# Notebook: single edits to a two-helix minibinder against an SbtR-like C-terminal domain

The target is the Transcriptional regulator SbtR-like C-terminal domain-containing protein from Streptomyces sp. TS71-3.

Target sequence: MPLESGADAAGHHGVGGDALRGPAPARLHRNELAAVCDAVPPLLAELPPLDATRTWMHRFIDYMTTKIGMADALRLVIASGGDPYAQSRDLLDAAIERLLDAGVATGEYRTGVLPDDVLIGLSGIALAAGEPSQRAQAGRLIDLMLDGLRHRSQA

Starting binder, the first baseline: GKTVEERVEEAIEEFEELVELAVEMAEKILEETGDPREARNSLVYLLALIKWIFFARLREIKESA

Backbone model:
């Protein structure tokens, strides 16, 4: 007669097959990243490309600088064999490309700017000036980067 | 509960752990892609997050002290 113990039943059946449904810090981290990147279309619908880009760059700094729970998400992604940079890079580069394309289409931005250069520049700003007390400095660095994106029509 | 000193020590241990993971990831990227610039870009991105996590922990400790 098979014995079914309550400890075994409580230990791991009843939740079989729901690993994809359980809460995971890595999934929460990806959802927050997706929300930052998904902000680009509404910003471009409401604002000219330069203003949309400036607003988005500040939101990127906020994303990089406000999530204490991100430590658990990083641990879980890396432990599962994932590459948190590669997925983040792909989504962020696509968002930046959309901003750059909009400004090129209006003639405000130079052509040939690589989204990855913008991303690493923003990552550097977050690293160097990401503290709340440094936010004015981060804003000035963002403005310098935006000046570099502008179409140069004068000699 | 935990003392301020114990909480600071935990924050330092977390920082060290996360930096080690970021370095291991950069090494994996270099091995898989052969591109030291992609490994460096990954490391810069992750270090920005890790630095902020560390100082966020310290601010939390200060606010609750």
């Amino acid at each position: 007669m098979p014995l079914e113990s309550g400890a075994d039943a409580a230990g791991h059946h009843g939740v079989g097959g729901d690993a994809l449904r359980g809460p995971a810090p890595a999934r929460l981290h990806r959802n927050e990243l997706a929300a930052v990147c998904d902000a680009v279309p509404p910003l471009l619908a409401e604002l000219p490309p330069l203003d949309a880009t400036r607003t988005w760059m500040h939101r990127f700094i906020d994303y990089m600088t406000t999530k204490i729970g991100m430590a658990d998400a990083l641990r879980l992604v890396i432990a599962s064999g994932g590459d948190p940079y590669a997925q983040s890079r792909d989504l962020l580069d696509a968002a930046i490309e959309r901003l750059l394309d909009a400004g090129v289409a209006t003639g405000e931005y130079r052509t040939g700017v690589l989204p990855d250069d913008v991303l690493i520049g923003l990552s550097g700003i977050a690293l160097a000036a990401g503290e709340p007390s440094q936010r004015a400095q981060a804003g000035r660095l963002i403005d310098l980067m935006l000046d570099g994106l502008r179409h140069r029509s004068q000699a | 509960g935990k003392t301020v000193e114990e909480r600071v020590e935990e924050a330092i241990e977390e920082f060290e752990e996360l930096v080690e993971l970021a370095v291991e990831m950069a090494e994996k990227i270099l091995e898989e892609t052969g591109d030291p610039r992609e490994a460096r870009n990954s490391l810069v991105y992750l270090l920005a997050l890790i630095k902020w996590i560390f100082f966020a922990r310290l601010r939390e400790i200060k606010e609750s002290a």

Every structure, contact and change in binding described here was computed by a model; none of it was measured in an experiment.

## N41Y

The first edit replaced Asn41, on the binder's second helix, with tyrosine. Asn41 packed against the target's Tyr85 and Ile120 and hydrogen-bonded to the target's Asp116.

Against the baseline, the N41Y mutant was predicted to roughly tie on affinity, so the baseline stayed as it was. Tyr41 kept the packing on Tyr85 and Ile120 but lost the hydrogen bond to Asp116. A likely reading is that the larger aromatic surface made up for the lost polar contact.

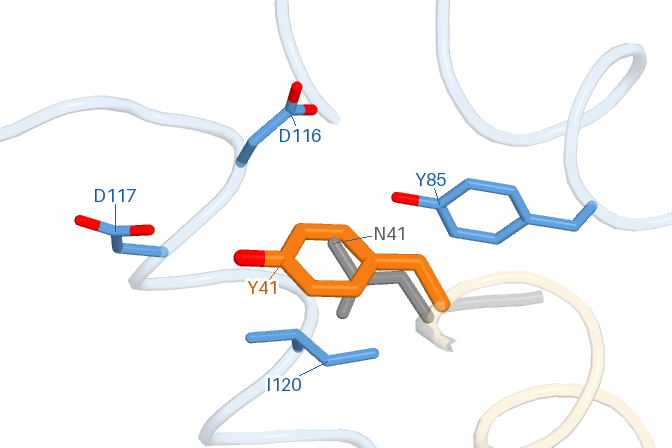
Close-up of N41Y, with the old side chain in gray, the new one in orange and the target's Tyr85, Asp116, Asp117 and Ile120 in blue. Here and below, any dashes link polar atoms that lie close in one sampled model; the discussion ignores those that don't recur across predictions.

## Y45A

Tyr45, one helical turn further along the second helix, was cut back to alanine. The tyrosine packed on the target's Met64, Tyr85 and Ser88, and also hydrogen-bonded to Ser88.

Next to the baseline, the Y45A mutant was predicted to bind the target far worse, and it was set aside. The model did not settle on a trustworthy placement for this mutant, so no new contacts could be read. Alanine has neither the ring nor the hydroxyl of tyrosine, and losing both probably left a gap where the binder had been filling a mixed greasy and polar patch.

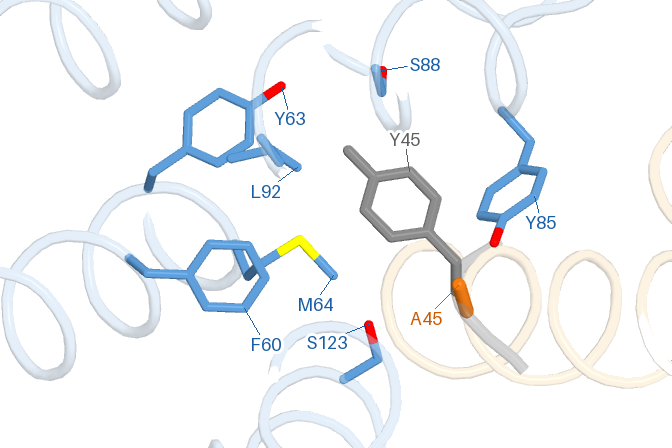
Close-up of Y45A, with the mutant laid onto the earlier design's pose, near the target's Phe60, Tyr63, Met64, Tyr85, Ser88, Leu92 and Ser123.

## L18F

On the first helix, Leu18 became phenylalanine. The leucine sat at the edge of the interface, only grazing the target's Ala71 and Arg75.

Following L18F, the binder was expected to hold the target about as tightly as the baseline, which was kept. Phe18 made fuller contact, packing on Ala71, Leu74 and Arg75. Meanwhile the binder's Glu17 lost its packing on Arg75, and Leu49 and Ile53 both lost theirs on Met70. The new aromatic contacts were probably offset by those losses nearby.

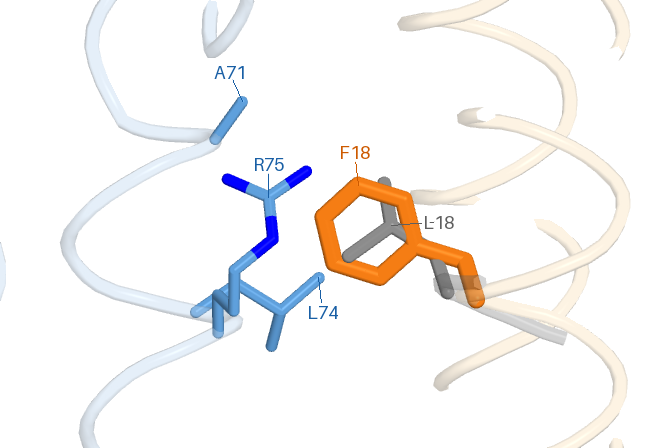
Close-up of L18F beside the target's Ala71, Leu74 and Arg75.

## L18M

The same leucine, still only skimming Ala71 and Arg75 in the baseline, was next changed to methionine.

A note for the page: with L18M in place, the binder plausibly bound the target about the same, by the model's estimate, and the baseline did not change. Met18 packed on the target's Leu74, while Glu17 again lost its packing on Arg75. As with phenylalanine, a greasy side chain gained some surface here and a neighbor gave some up, which may be why little changed overall.

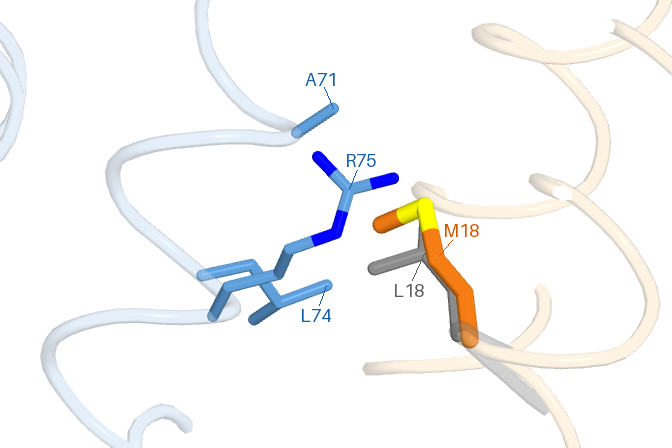
Close-up of L18M beside the target's Ala71, Leu74 and Arg75.

## F55L

Phe55, toward the far end of the second helix, was replaced by leucine. The phenylalanine packed on the target's Glu131, a charged loop residue.

The thing to know about F55L is that it was predicted to leave the interaction with the target more or less alone; the baseline stood. Leu55 made only slight contact with Glu131, and the binder's Arg59 lost its salt bridge to that same residue. An aromatic ring against a charged side chain was probably not contributing much, so a smaller greasy residue could replace it at little cost.

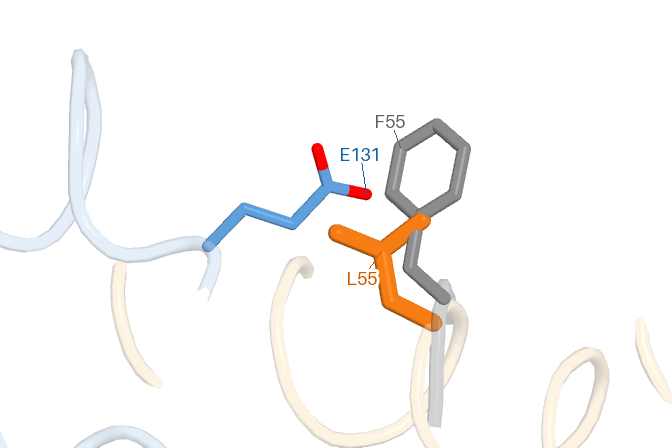
Close-up of F55L beside the target's Glu131.

## E17L

Glu17, on the first helix, was changed to leucine. The glutamate packed on the target's Arg75 and formed a salt bridge with it.

Against the baseline, the E17L mutant was predicted to lose on affinity, and it was not carried forward. Its placement was too uncertain for contacts to be read. The simplest inference is charge: leucine offers nothing to pair with the positive Arg75, where glutamate had.

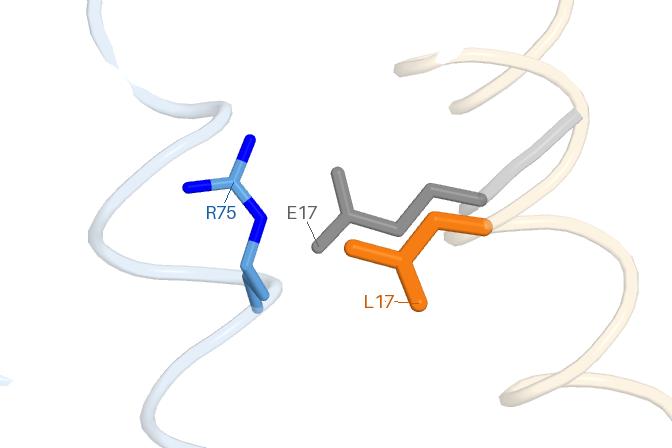
Close-up of E17L beside the target's Arg75.

## W52N

Trp52, on the second helix, was exchanged for asparagine. The tryptophan packed on the target's Thr65 and Thr66, and its side chain hydrogen-bonded to the backbone of Thr65.

Next to the baseline, the W52N mutant was predicted to bind the target better, and it became the new baseline. Asn52 still packed on Thr65, and its side chain now hydrogen-bonded to the backbone of the target's Met64 and Ala126. Elsewhere, the binder's Val44 lost its packing on Ile120. A small polar side chain probably suits this spot, lined by threonines and exposed backbone, better than a bulky aromatic one.

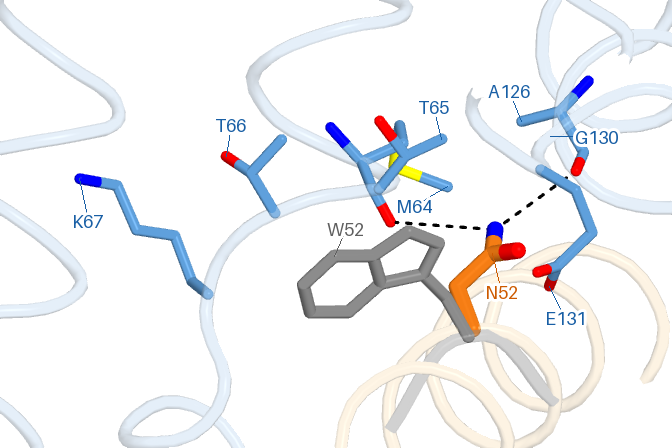
Close-up of W52N near the target's Met64, Thr65, Thr66, Lys67, Ala126, Gly130 and Glu131.

## L21N

With Asn52 now in the baseline, the next edit turned Leu21 on the first helix into asparagine. In this baseline the leucine packed on the target's Ile78.

Following L21N, the binder was expected to bind the target about as tightly as before, and the baseline was kept. Asn21 still packed on Ile78. The binder's Glu60 gained packing on Ile68, while Glu17 lost its packing on Arg75. Since the contact with Ile78 survived the switch from greasy to polar, this position seems to tolerate either character.

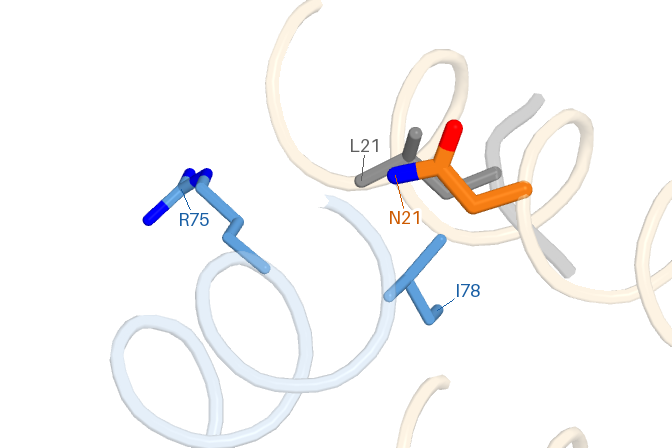
Close-up of L21N beside the target's Arg75 and Ile78.

## Y45M

Position 45 was revisited, this time with methionine in place of tyrosine. Tyr45 still packed on the target's Met64, Tyr85 and Ser88 and hydrogen-bonded to Ser88.

A note for the page: with Y45M in place, the binder plausibly bound the target far worse, according to the model, and the edit was dropped. Again no reliable placement emerged, so the contacts of Met45 are unknown. Methionine is long and greasy, unlike alanine, yet it too lacks an aromatic ring and a hydroxyl. Taken with Y45A, this suggests that bulk alone does not replace what tyrosine supplies.

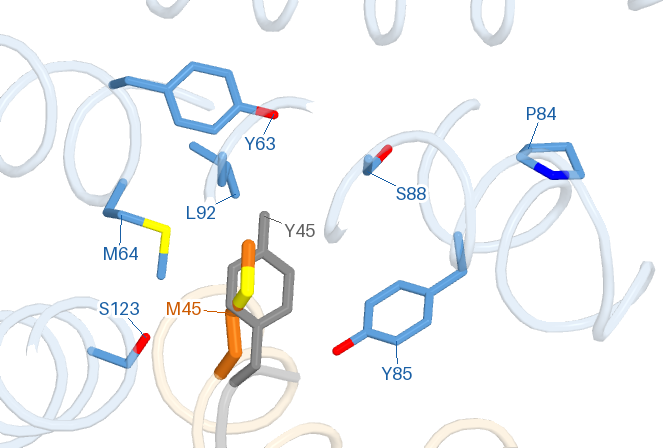
Close-up of Y45M near the target's Tyr63, Met64, Pro84, Tyr85, Ser88, Leu92 and Ser123.

## E14D

Glu14, near the start of the interface on the first helix, was shortened to aspartate. The glutamate formed a salt bridge with the target's Arg75.

The thing to know about E14D is that it was predicted to leave the interaction with the target nearly unchanged, so the baseline held. Asp14 kept the salt bridge to Arg75, and Glu60 gained packing on Ile68. Keeping the negative charge was probably enough, despite the shorter side chain.

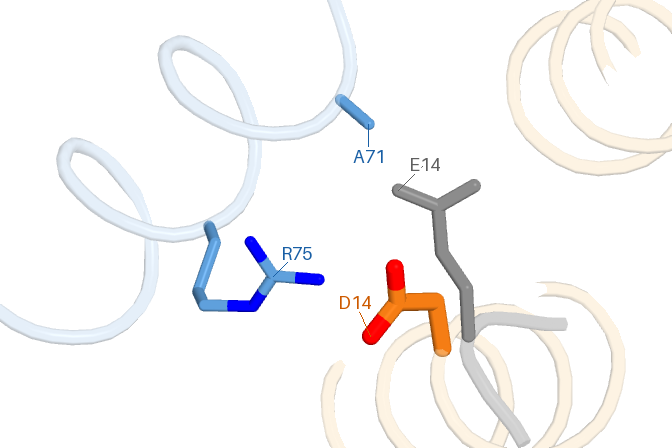
Close-up of E14D beside the target's Ala71 and Arg75.

## E17D

The same shortening was applied to Glu17, which packed on Arg75 and formed a salt bridge with it.

Against the baseline, the E17D mutant was predicted to come out about level on affinity, and the baseline stayed put. Asp17 made only faint contact with Arg75, and the salt bridge was gone. Unlike leucine, however, aspartate keeps a negative charge in the neighborhood of Arg75, which may be what matters more than close contact.

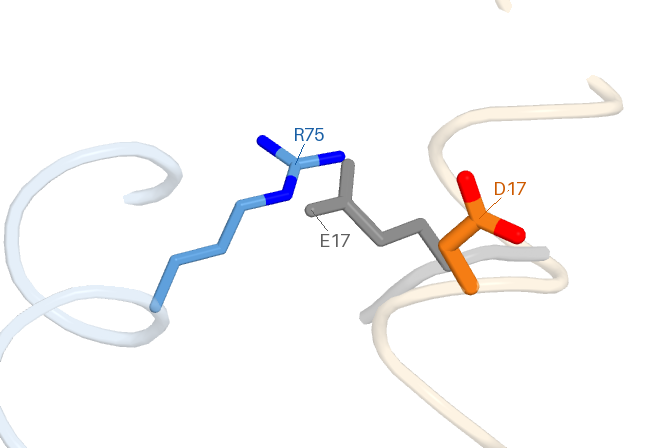
Close-up of E17D beside the target's Arg75.

## N52Q

The asparagine carried in the baseline at position 52 was lengthened to glutamine. Asn52 packed on the target's Thr65 and hydrogen-bonded through its side chain to the backbone of Met64 and Ala126.

Next to the baseline, the N52Q mutant was predicted to bind the target worse, and Asn52 was retained. Gln52 kept the packing on Thr65 and the hydrogen bond to the backbone of Ala126, and added packing on Gly130, but lost the bond to the backbone of Met64. The two side chains carry the same chemical group, so the extra length is the likely problem.

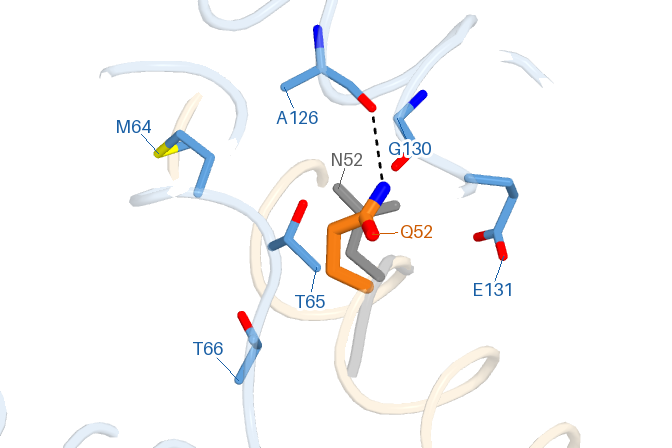
Close-up of N52Q near the target's Met64, Thr65, Thr66, Ala126, Gly130 and Glu131.

## R40A

Arg40, on the second helix, was reduced to alanine. The arginine had no lasting contact with the target.

Following R40A, the binder was expected to bind the target much more tightly, and the mutant became the new baseline, now carrying Asn52 and Ala40. Ala40 did not touch the target either, and the only recorded shift was a loss: Asn52 no longer hydrogen-bonded to the backbone of Met64. The contacts therefore do not explain this result. It does suggest that the bond to Met64 is not essential.

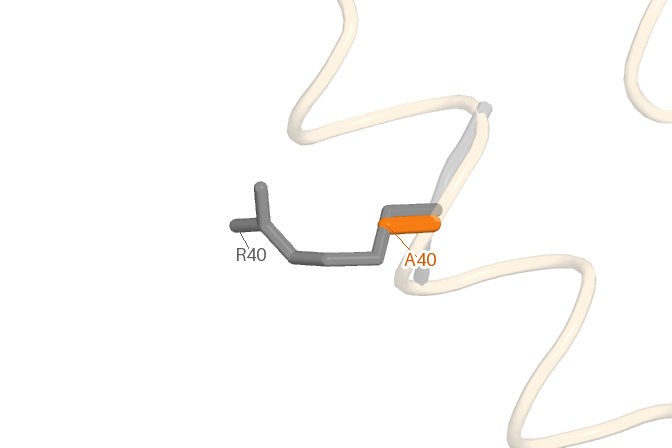
Close-up of R40A, where no target residue is close enough to be drawn.

## L46E

Leu46, next to Tyr45 on the second helix, was changed to glutamate. The leucine packed on the target's Pro84.

A note for the page: with L46E in place, the binder plausibly bound the target far worse in the model's view, and the edit was rejected. The mutant had no dependable placement to read contacts from. Putting a negative charge where a greasy side chain had met a greasy proline is the probable fault.

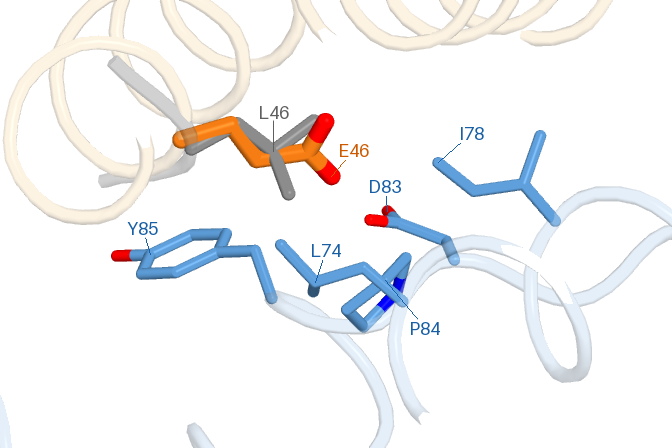
Close-up of L46E, with the mutant laid onto the earlier design's pose, near the target's Leu74, Ile78, Asp83, Pro84 and Tyr85.

## S42I

Ser42, on the second helix, became isoleucine. In the current baseline the serine packed on the target's Tyr85 and hydrogen-bonded to Asp83.

The thing to know about S42I is that it was predicted to weaken the interaction with the target severely; the baseline was unchanged. Ile42 still packed on Tyr85 but could not hydrogen-bond to Asp83. Nearby, Tyr45 lost its hydrogen bond to Ser88 and Leu46 its packing on Pro84, while Val44 gained packing on Ile120. The bulkier side chain probably disturbed its neighbors' fit.

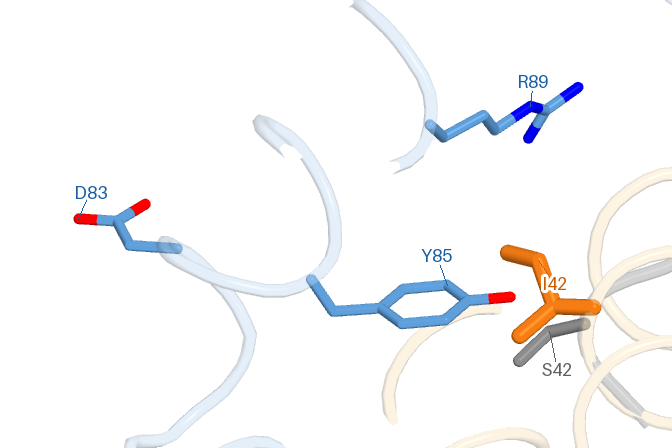
Close-up of S42I near the target's Asp83, Tyr85 and Arg89.

## R59E

Arg59, near the end of the second helix, was switched to glutamate, reversing its charge. The arginine formed a salt bridge with the target's Glu131 and packed on Pro132.

Against the baseline, the R59E mutant was predicted to lose heavily on affinity, and Arg59 was kept. Glu59 held no stable contact with the target. Tyr45 gained a hydrogen bond to Tyr63 but lost its packing on Ser88, and Asn52 exchanged its bond to the backbone of Ala126 for one to that of Met64. F55L had also lost this salt bridge without much predicted harm, so the likely trouble is repulsion between two negative charges, beyond the missing bridge.

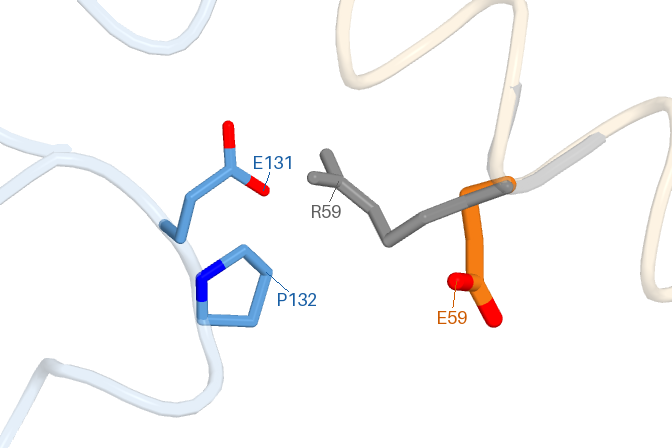
Close-up of R59E beside the target's Glu131 and Pro132.

## M25Q

Met25, on the first helix, was replaced by glutamine. The methionine packed on the target's Ile78, Gly82 and Asp83.

Next to the baseline, the M25Q mutant was predicted to bind the target better, and it became the new baseline, with Gln25 joining Asn52 and Ala40. The side chain of Gln25 hydrogen-bonded to the backbone of Gly82. Leu18 gained packing on Arg75 and Tyr45 on Leu92, while Ser42 lost its hydrogen bond to Asp83. A polar side chain probably suits this loop, with its exposed backbone and acidic residue, better than a greasy one.

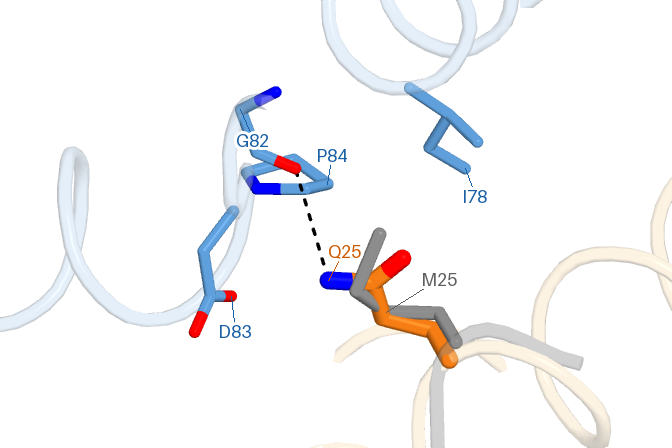
Close-up of M25Q near the target's Ile78, Gly82, Asp83 and Pro84.

## L47Q

Leu47, on the second helix, was changed to glutamine. The leucine brushed only lightly against the target's Leu127.

Following L47Q, the binder was expected to bind the target much less tightly, and the baseline was left alone. Gln47 touched Leu127 just as lightly. Leu21 gained packing on Arg75, Tyr45 lost its packing on Leu92, and Glu38 was no longer close to the like-charged Asp83. These small shifts do not account for so large a predicted drop; a greasy residue may be needed here for the binder's own fold, though the contacts cannot show it.

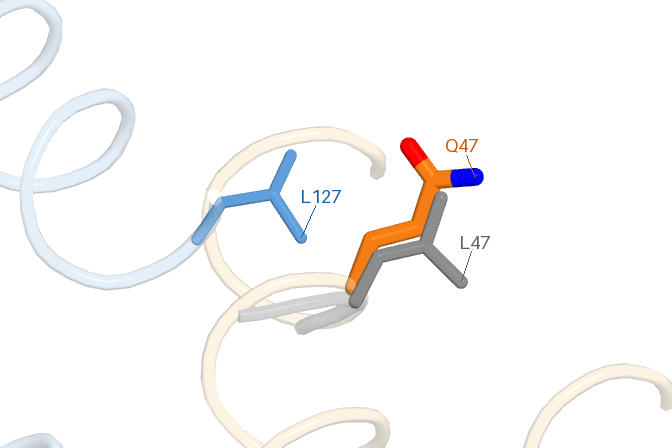
Close-up of L47Q beside the target's Leu127.

## The final design

The best design overall was the last baseline, which carried W52N, R40A and M25Q. It was predicted to bind far better than the starting binder, with a confidently modelled interface.

Final binder sequence: GKTVEERVEEAIEEFEELVELAVEQAEKILEETGDPREAANSLVYLLALIKNIFFARLREIKESA

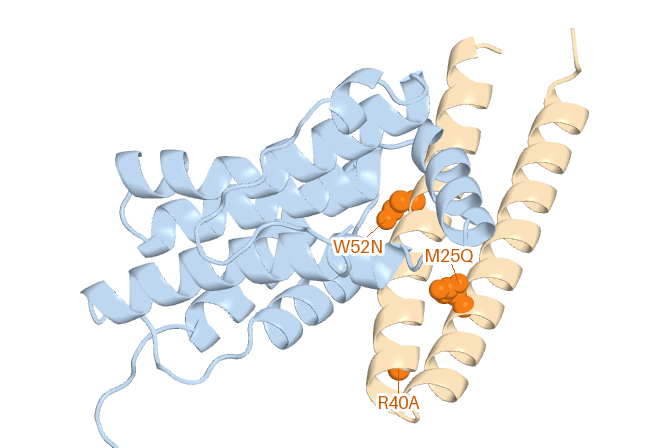
The whole final complex, with the target in pale blue, the binder in pale orange and the side chains that differ from the start shown as orange spheres.

## What this target wants from a binder

The predictions favor a second helix that carries most of the interface, centered on Tyr45. That position wants an aromatic ring with a hydroxyl, set among the target's Met64, Tyr85, Ser88 and Leu92; neither alanine nor methionine could stand in. Beside it, position 46 wants a greasy side chain against Pro84 and not a negative charge, while position 42 favors a small serine against Tyr85 over a bulky isoleucine. Position 41 accepted either asparagine or tyrosine.

Further along, position 52 favors a short polar side chain that can reach the target's backbone near Ala126; tryptophan and glutamine were both predicted to be inferior. Position 59 wants a positive charge facing Glu131, and a negative one should be avoided. Position 55 was more forgiving.

On the first helix, negative charge suits positions 14 and 17, near Arg75. Aspartate served about as well as glutamate at both, whereas leucine at 17 was predicted to hurt. Position 25 favors glutamine, which can bond to the backbone of Gly82. Positions 18 and 21 tolerated the changes tried, so they seem less decisive.

Two preferences remain unexplained by contacts: alanine over arginine at position 40, and leucine over glutamine at position 47. They are a reminder that residues with little or no contact with the target can still weigh heavily in a prediction, and deserve testing as much as those at the center.